The target is the aminoacrylate peracid reductase RutC from Acidobacteriota, possibly a single domain of it.

Target sequence: MINAAALLLAGAGGAQAQSSWSPKKQSVGGVIRSGNLLFLGGIGGWYPDRRPKPGSVQEQTSDALTIMKNSLEKAGSSMENVLKVQVSLVDPEKNWDGMNEAYNKFFTKNRPVRSYFGATGFRRPGQLLQIDCIAYTD

Starting minibinder sequence: SELKEFEEYLKEPDIDENDIQESFLGINVIADVKGDKKKALAFAKVLLKEVKDRFPDMKEDAEELIKELEQ

The two are predicted to dock like this:
């Protein structure tokens, strides 16, 4: 456990031992790293080569989480290191089961905490959801 | 074509940094997960073409992506 007060004071100029945490923000392959934390922005599951056919909510969820998984791995992390997920979902009454069907294939154990929001829509035609996360590095 | 549709998408007047960033992530998936580095490279070149003028701060990132895909 890192003492937040000690980190702030150490950053101000002490000769004390440095922690592994870095206060600086780094961009790594579209992921923001600060110390041991990784932040991913919203991912809609849209590959450049699939612009006009976004697919079912299951396909969009699987594609978004595939992008998330790949991005975390390129940053030296993994899906098992995800702490929190946030889902924005069009028409949750209709799309809840399909989203969870795909989601549960990616988060099978040691699941992150999750929140969701109902959305009226997204700028991209046919987009049904957006997923973001906070993860940590080892 | 898929490349032409991507180019037209990137030219939309309300595209912003988040859309460009998601495009970077998607190109990596085409290469790393779908195993199609040739397609990923073609998309990365279209990305650089559209990014360099409208998002100059991201030009070097796009160039680095292309170098990685050519390896």

All structures here are computed rather than measured, so every effect on binding is a prediction.

The first variant changes the binder's glutamate 5 to valine, isoleucine 15 to leucine and leucine 25 to glutamine. Glu5 rests on target Pro52, Ile15 grazes Arg123, and Leu25, in helix 2, lies against Gly30 and Ile67. The variant scores level with the starting design, which remains the template. Gln25 hydrogen-bonds to the target's Gly30 backbone, suggesting room for a neutral polar group.

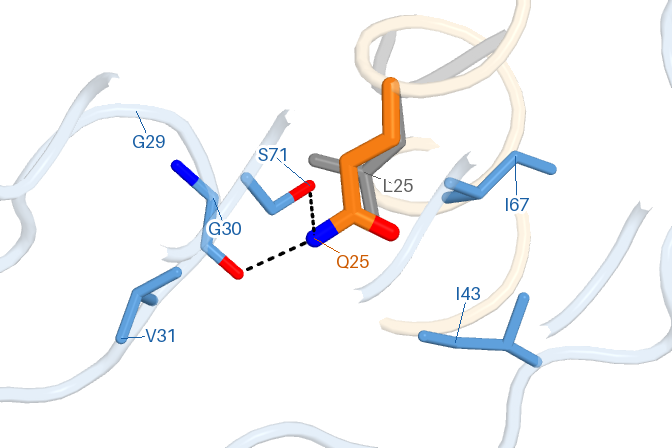
Leucine 25 to glutamine near target Gly30, Ile67 and Ser71, with the old side chain gray, the new one orange and target residues blue. Dashes in these pictures mark polar contacts in a single prediction; a bond that most other predictions lack is treated as absent in the text.

The next swaps are glutamate 5 to threonine and glutamine 21 to asparagine, at positions touching target Pro52 and Gly30, respectively. The modelled interaction gets stronger, and this variant becomes the template. Thr5 has no stable contact and Asn21 only brushes Gly30, so the contacts do not explain the gain.

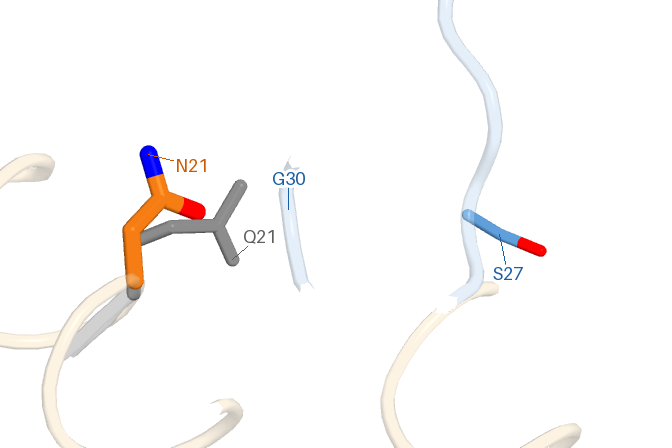
Glutamine 21 to asparagine, beside target Ser27 and Gly30.

Glutamate 22 to tyrosine comes with isoleucine 27 to leucine and lysine 39 to tyrosine. Glu22 hydrogen-bonds to the target's Gly44 backbone and forms a salt bridge with Arg124, Ile27 meets Pro48, and Lys39 pairs with Asp49. This variant is expected to be a much weaker binder. Both salt bridges and the Gly44 bond disappear, and binder Tyr9 loses target Arg124. Uncharged rings probably cannot replace these charge pairs.

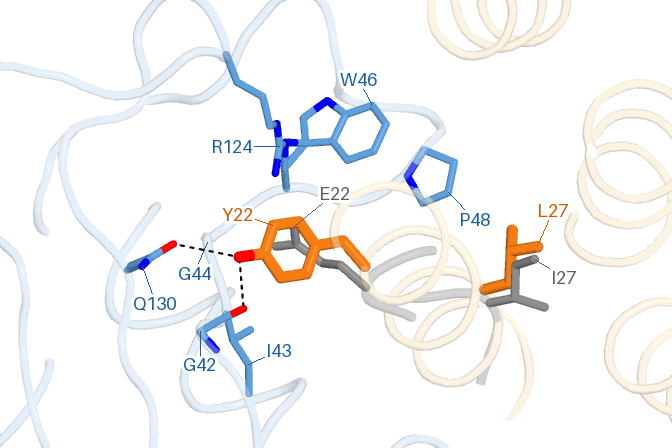
Glutamate 22 to tyrosine and isoleucine 27 to leucine, with target Gly44, Pro48 and Arg124.

Another variant takes glutamate 2 to asparagine and aspartate 32 to asparagine. Glu2 lies against target Asp49, while Asp32 hydrogen-bonds to Asn70 and pairs with Lys74. It scores below the template. Asn32 hardly reaches either partner, so the lost charge may matter, even though binder Glu68 now pairs with target Lys74.

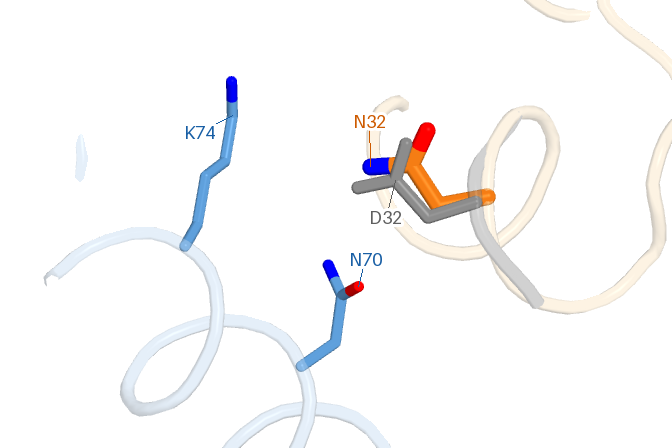
Aspartate 32 to asparagine, facing target Asn70 and Lys74.

Phenylalanine 6 to methionine and asparagine 28 to serine alter side chains resting on target Pro48 and Lys74, respectively. The modelled interaction gets weaker. Met6 still meets Pro48, but the shorter Ser28 only skims Lys74, and binder Asp32 sits less closely on target Asn70. Looser packing along this target helix is one plausible cause.

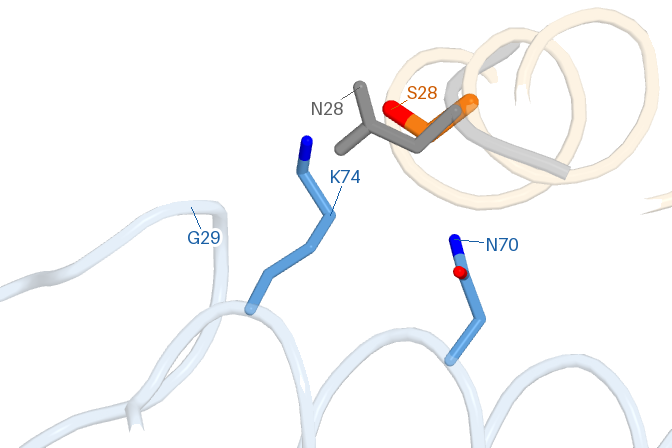
Asparagine 28 to serine, near target Asn70 and Lys74.

Valine 29 to alanine is a single swap in helix 2, where the valine contacts target Tyr47, Thr66, Ile67 and Asn70. The variant is expected to be a stronger binder and takes over as the template. Ala29 touches only Ile67, but binder Glu22 now reaches target Ile43, and binder Phe24 reaches target Gly29. Removing a branched side chain probably lets the helix settle better.

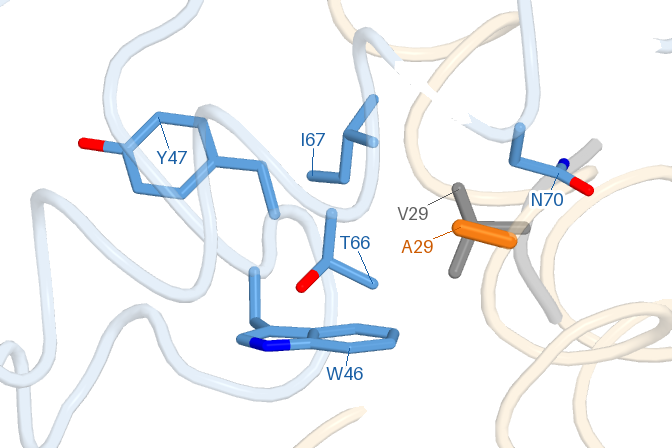
Valine 29 to alanine, among target Tyr47, Thr66, Ile67 and Asn70.

Glutamate 12 to alanine, aspartate 14 to glutamate and phenylalanine 43 to lysine are tried together. Loop residue Glu12 grazes target Arg123 and Asp14 lies against it, while Phe43, in helix 3, covers Pro48 and Asp49. The variant scores above the template and replaces it. Ala12 makes no lasting contact, Glu14 stays on Arg123, and Lys43 just reaches Asp49. A positive charge may suit that acidic neighbor, although no swap is isolated.

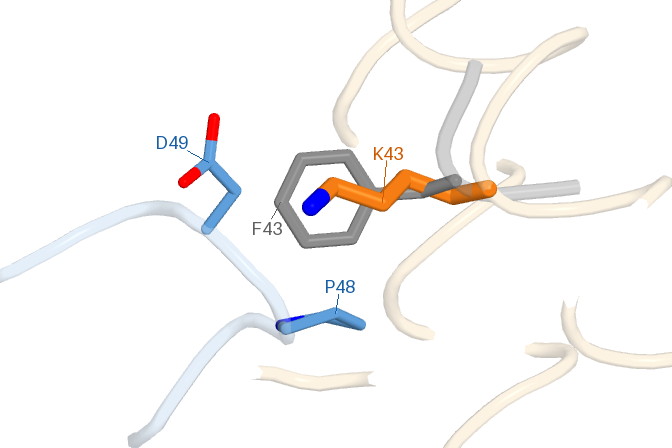
Phenylalanine 43 to lysine, beside target Pro48 and Asp49.

Helix 2 next receives serine 23 to lysine, leucine 25 to lysine and aspartate 32 to asparagine. Ser23 brushes target Pro48, Leu25 now sits against Gly30, Leu40 and Ile43, and Asp32 holds Asn70 and Lys74. The variant scores far below the template, and its placement on the target is unreliable. New contacts cannot be read, though added positive charge near a nonpolar patch could be costly.

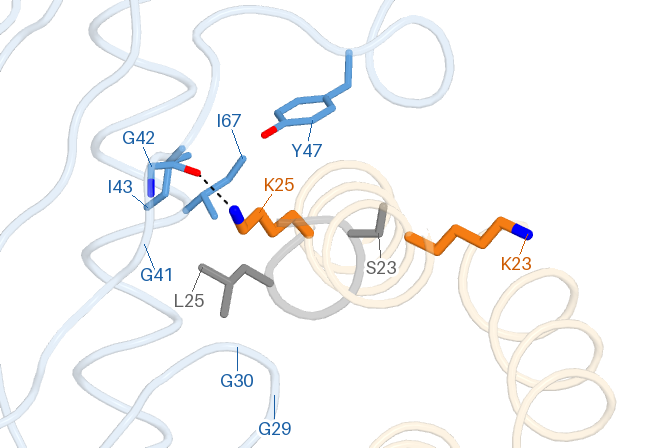
Leucine 25 to lysine and serine 23 to lysine, with target Gly30, Ile43 and Tyr47.

Leucine 3 to phenylalanine accompanies asparagine 28 to serine and lysine 34 to arginine. Leu3 skims target Arg51, Pro52 and Pro125, Asn28 meets Lys74, and Lys34 rests on Tyr47 near Arg50. The modelled interaction gets much weaker. Phe3 grazes only Arg51 and Ser28 keeps Lys74. Arg34 leaves Tyr47 but stays near Arg50, perhaps retaining repulsion without the compensating packing.

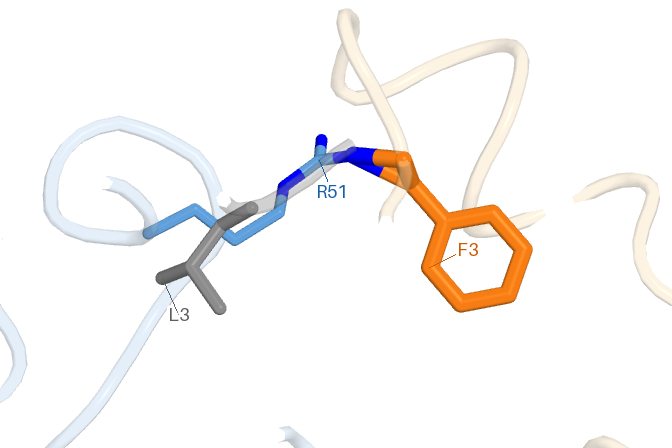
Leucine 3 to phenylalanine near target Arg51, with the old binder superimposed on the new pose.

The same positions, with the same target neighbors, then take leucine 3 to alanine, asparagine 28 to aspartate and lysine 34 to arginine. A much weaker binder is expected. Asp28 forms a salt bridge with target Lys74, but Ala3 and Arg34 have no persistent contacts. The added charge pair apparently cannot offset the other changes.

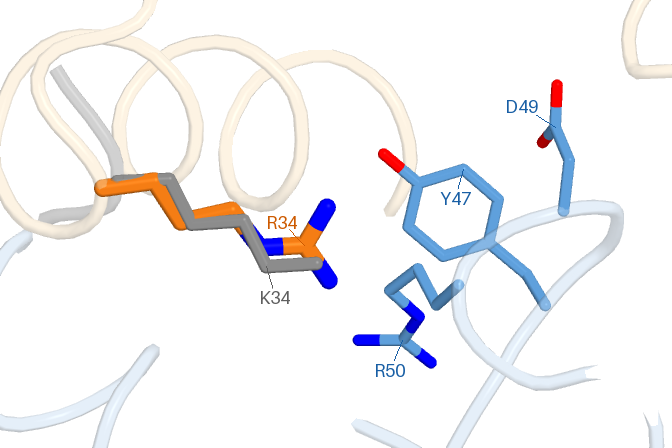
Lysine 34 to arginine, with target Tyr47, Asp49 and Arg50.

Leucine 3 to glutamate is combined with leucine 25 to lysine and aspartate 61 to glutamate. Leu3 lightly contacts the target around Pro52, Leu25 lies on Gly30, Leu40 and Ile43, and Asp61, in helix 4, skims Ser27 to Gly29. This variant scores far below the template. Glu3 loses contact, while Lys25 hydrogen-bonds to the target's Gly30 backbone and Glu61 to Ser27. Those bonds may not repay the cost of placing a charge against target Ile43.

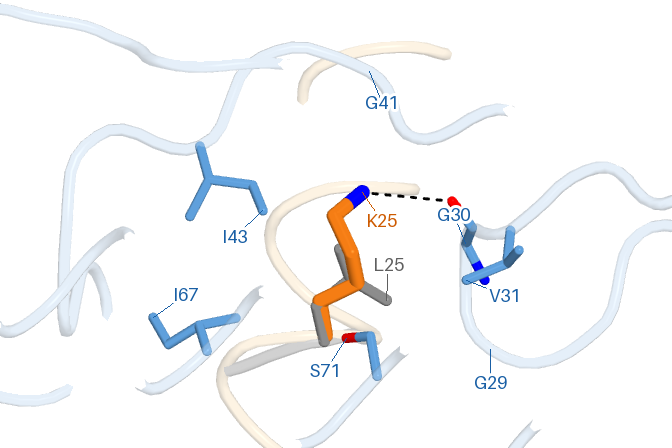
Leucine 25 to lysine, near target Gly30, Ile43 and Ser71.

Leucine 25 to methionine alone changes the side chain facing target Gly30, Leu40 and Ile43. The modelled interaction is essentially unchanged, and the template stays. The binder shifts, with Met25 keeping target Leu40 and Ile43 and exchanging Gly30 for Ser71. A flexible nonpolar chain seems an adequate substitute.

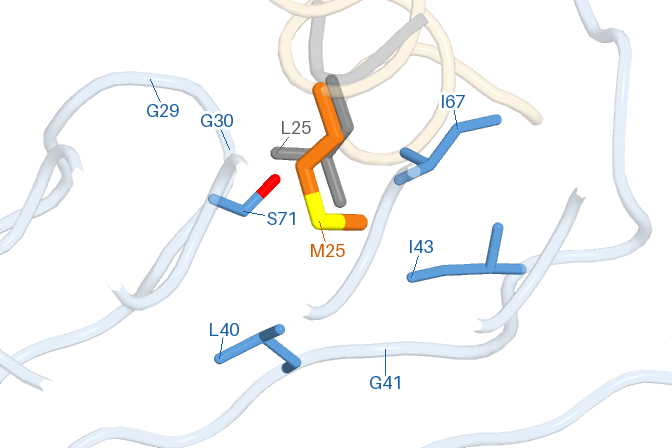
Leucine 25 to methionine, with target Leu40, Ile43 and Ser71.

The following variant carries lysine 4 to glutamate, lysine 43 to phenylalanine and glutamate 50 to tyrosine. Of these residues, only Lys43 approaches the target, at Asp49. It is expected to be a weaker binder. Phe43 regains target Pro48 and Asp49, while binder Glu2 moves close to Asp49. Repulsion between those acids could contribute, and the restored aromatic packing brings no evident benefit.

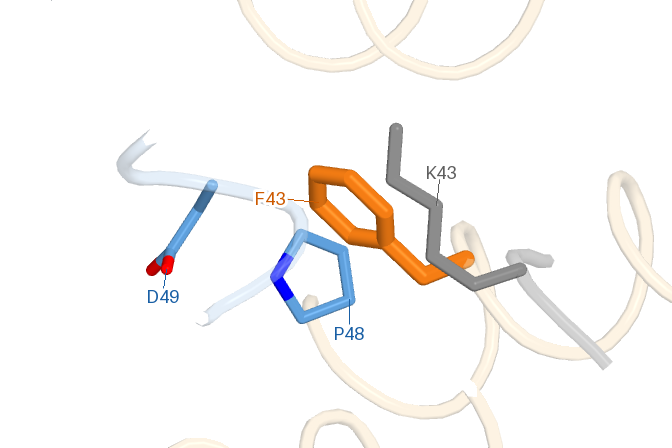
Lysine 43 to phenylalanine, beside target Pro48 and Asp49.

Aspartate 19 to tyrosine joins glycine 26 to valine and lysine 43 to asparagine. Asp19 forms salt bridges with target Arg123 and Arg124, Gly26 brushes Tyr47, Pro48 and Ile67, and Lys43 grazes Asp49. The modelled interaction gets stronger, making this the template. Tyr19 lies on target Arg124 and hydrogen-bonds to Gln127, Val26 meets Trp46, and Asn43 has no steady partner. Binder Tyr9 also gains target Tyr47 and Pro48, and binder Pro13 forms a backbone hydrogen bond with target Arg123. Together these contacts plausibly outweigh the lost salt bridges.

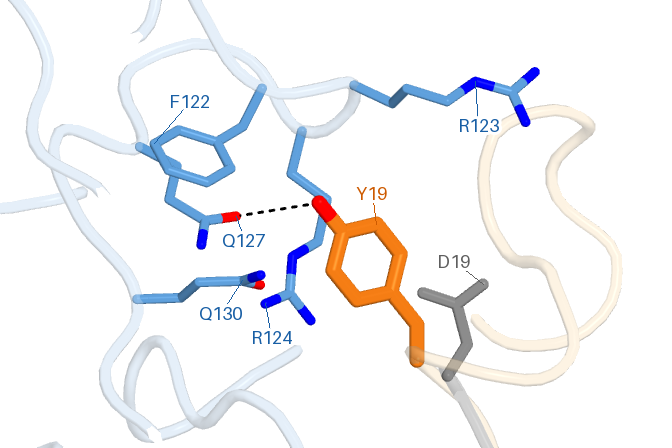
Aspartate 19 to tyrosine, with target Arg123, Arg124 and Gln127.

Aspartate 16 to tyrosine and isoleucine 30 to tryptophan replace a loop residue skimming target Arg123 and a helix residue resting on Trp46. The variant scores far below the template. Tyr16 remains peripheral, Trp30 fails to keep the Trp46 contact, and the binder moves, pulling its Tyr9 off target Tyr47 and Pro48. The indole is probably too bulky here.

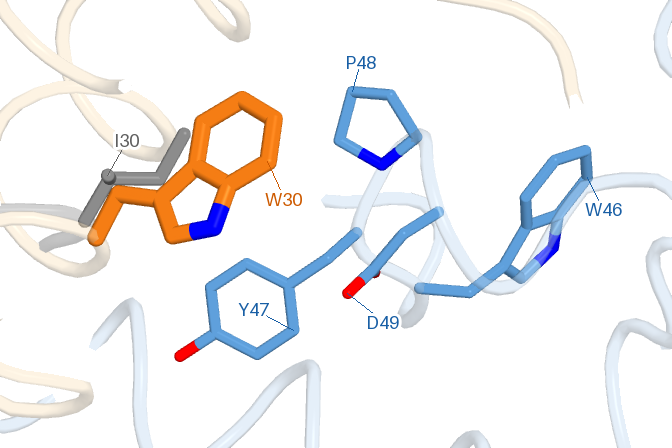
Isoleucine 30 to tryptophan, near target Trp46, Tyr47, Pro48 and Asp49.

Asparagine 21 to tyrosine, leucine 25 to histidine and asparagine 28 to alanine run along helix 2. Asn21 now hydrogen-bonds to the target's Gly30 backbone, Leu25 contacts Gly30 and Ile43, and Asn28 meets Lys74. The variant is expected to be a much weaker binder. His25 bonds to Gly30 and Ser71 and Ala28 keeps Lys74, but Tyr21 loses its backbone bond. The binder shifts and its contacts with target Tyr47, Arg123 and Arg124 thin out, perhaps because the rings fit poorly.

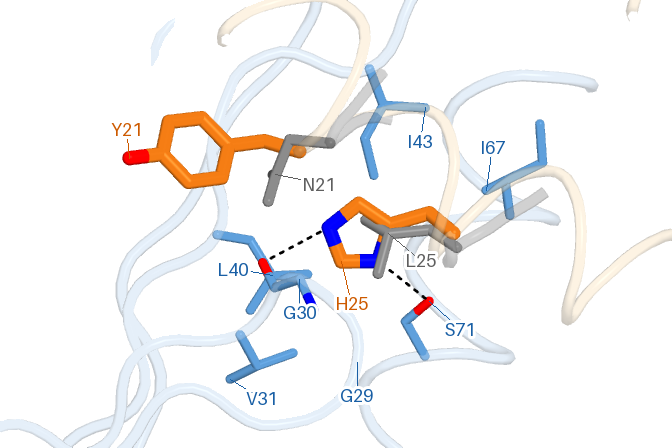
Leucine 25 to histidine and asparagine 21 to tyrosine, near target Gly30, Ile43 and Ser71.

Asparagine 28 to leucine, on its own, alters the residue lying against target Lys74. The modelled interaction gets weaker. Leu28 keeps that contact, but binder Val26 moves from target Trp46 to Tyr47, and binder Ile15 leaves target Arg124. An amide may suit the exposed lysine better than a hydrocarbon does.

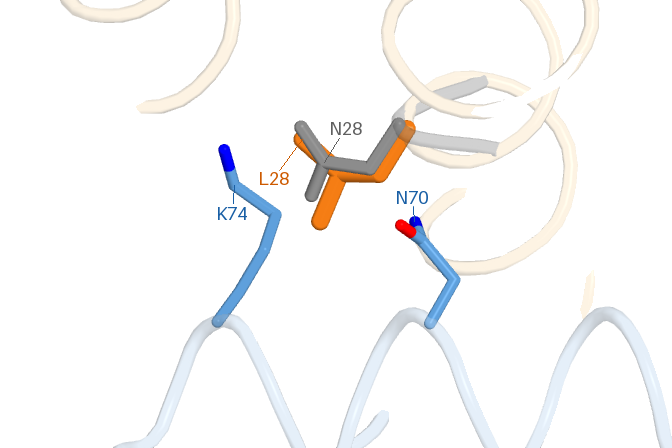
Asparagine 28 to leucine, facing target Asn70 and Lys74.

Phenylalanine 6 to leucine, isoleucine 15 to arginine and lysine 34 to arginine change residues resting on target Pro48, Arg124 and Trp46, respectively. This variant scores far below the template. Leu6 and Arg15 lose their contacts, and Arg34 leaves Trp46 for Arg50 and the Asp49 backbone. Lost packing and positive charges near target arginines are both likely contributors.

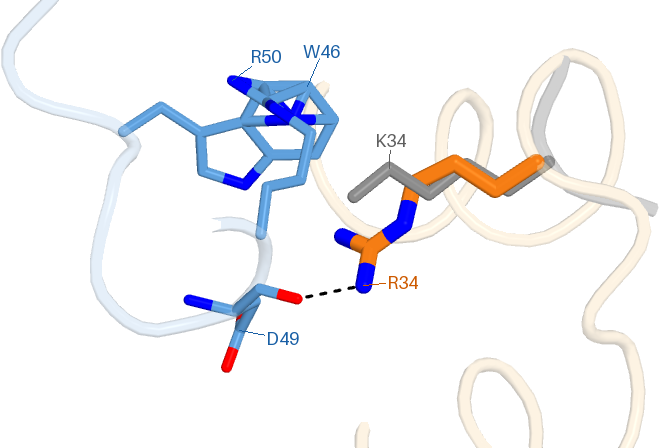
Lysine 34 to arginine, with target Trp46, Asp49 and Arg50.

Glutamate 14 to aspartate, tyrosine 19 to aspartate and asparagine 21 to glutamine restore starting residues. Glu14 pairs with target Arg51 and touches Arg123, Tyr19 engages Arg124 and Gln127, and Asn21 bonds to Gly30. A weaker binder is expected. The pose shifts and both aspartates pair with target Arg123, while the Arg51 salt bridge and the Gln127 and Gly30 hydrogen bonds vanish. Spreading polar contacts across the site seems preferable to concentrating them on one arginine.

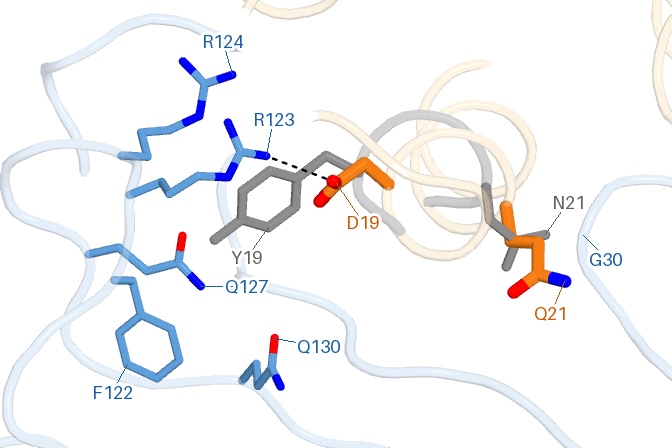
Tyrosine 19 to aspartate and asparagine 21 to glutamine, with target Gly30, Arg123, Arg124 and Gln127.

The best design overall is the template that introduces Tyr19, Val26 and Asn43 while retaining Thr5, Ala12, Glu14, Asn21 and Ala29. It is expected to be a much stronger binder than the starting design, and its interface is modelled with confidence.

Final sequence: SELKTFEEYLKAPEIDENYINESFLVINAIADVKGDKKKALANAKVLLKEVKDRFPDMKEDAEELIKELEQ

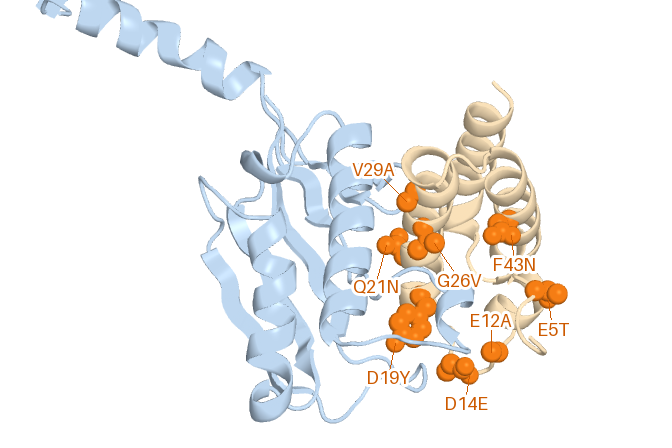
The final complex, with the target pale blue, the binder pale orange and side chains that differ from the start as orange spheres.

The predictions favor a binder whose helix 2 fits closely against this target: a small Ala29 at target Ile67 and Asn70, Val26 and Ile30 against target Trp46, and leucine or methionine at position 25 beside target Ile43, where glutamine also seems tolerated. Binder Phe6 and Tyr9 supply aromatic packing on target Pro48, and Tyr19 does so on target Arg124. The favored polar pairs, binder first, are Glu14 with Arg51, Glu22 with Arg124 and the Gly44 backbone, Asn21 with the Gly30 backbone, Asn28 and Asp32 with Lys74, and Lys39 with Asp49.

The predictions argue against valine at binder position 29 and leucine at 28, each tested alone. Less certainly, because these swaps come in combinations, they disfavor lysine or histidine at 25, tryptophan at 30, arginine at 34, phenylalanine at 43 and removal of the acids at 22 or 32. Throughout, they favor preserving the fit of the whole interface over adding an isolated hydrogen bond or salt bridge.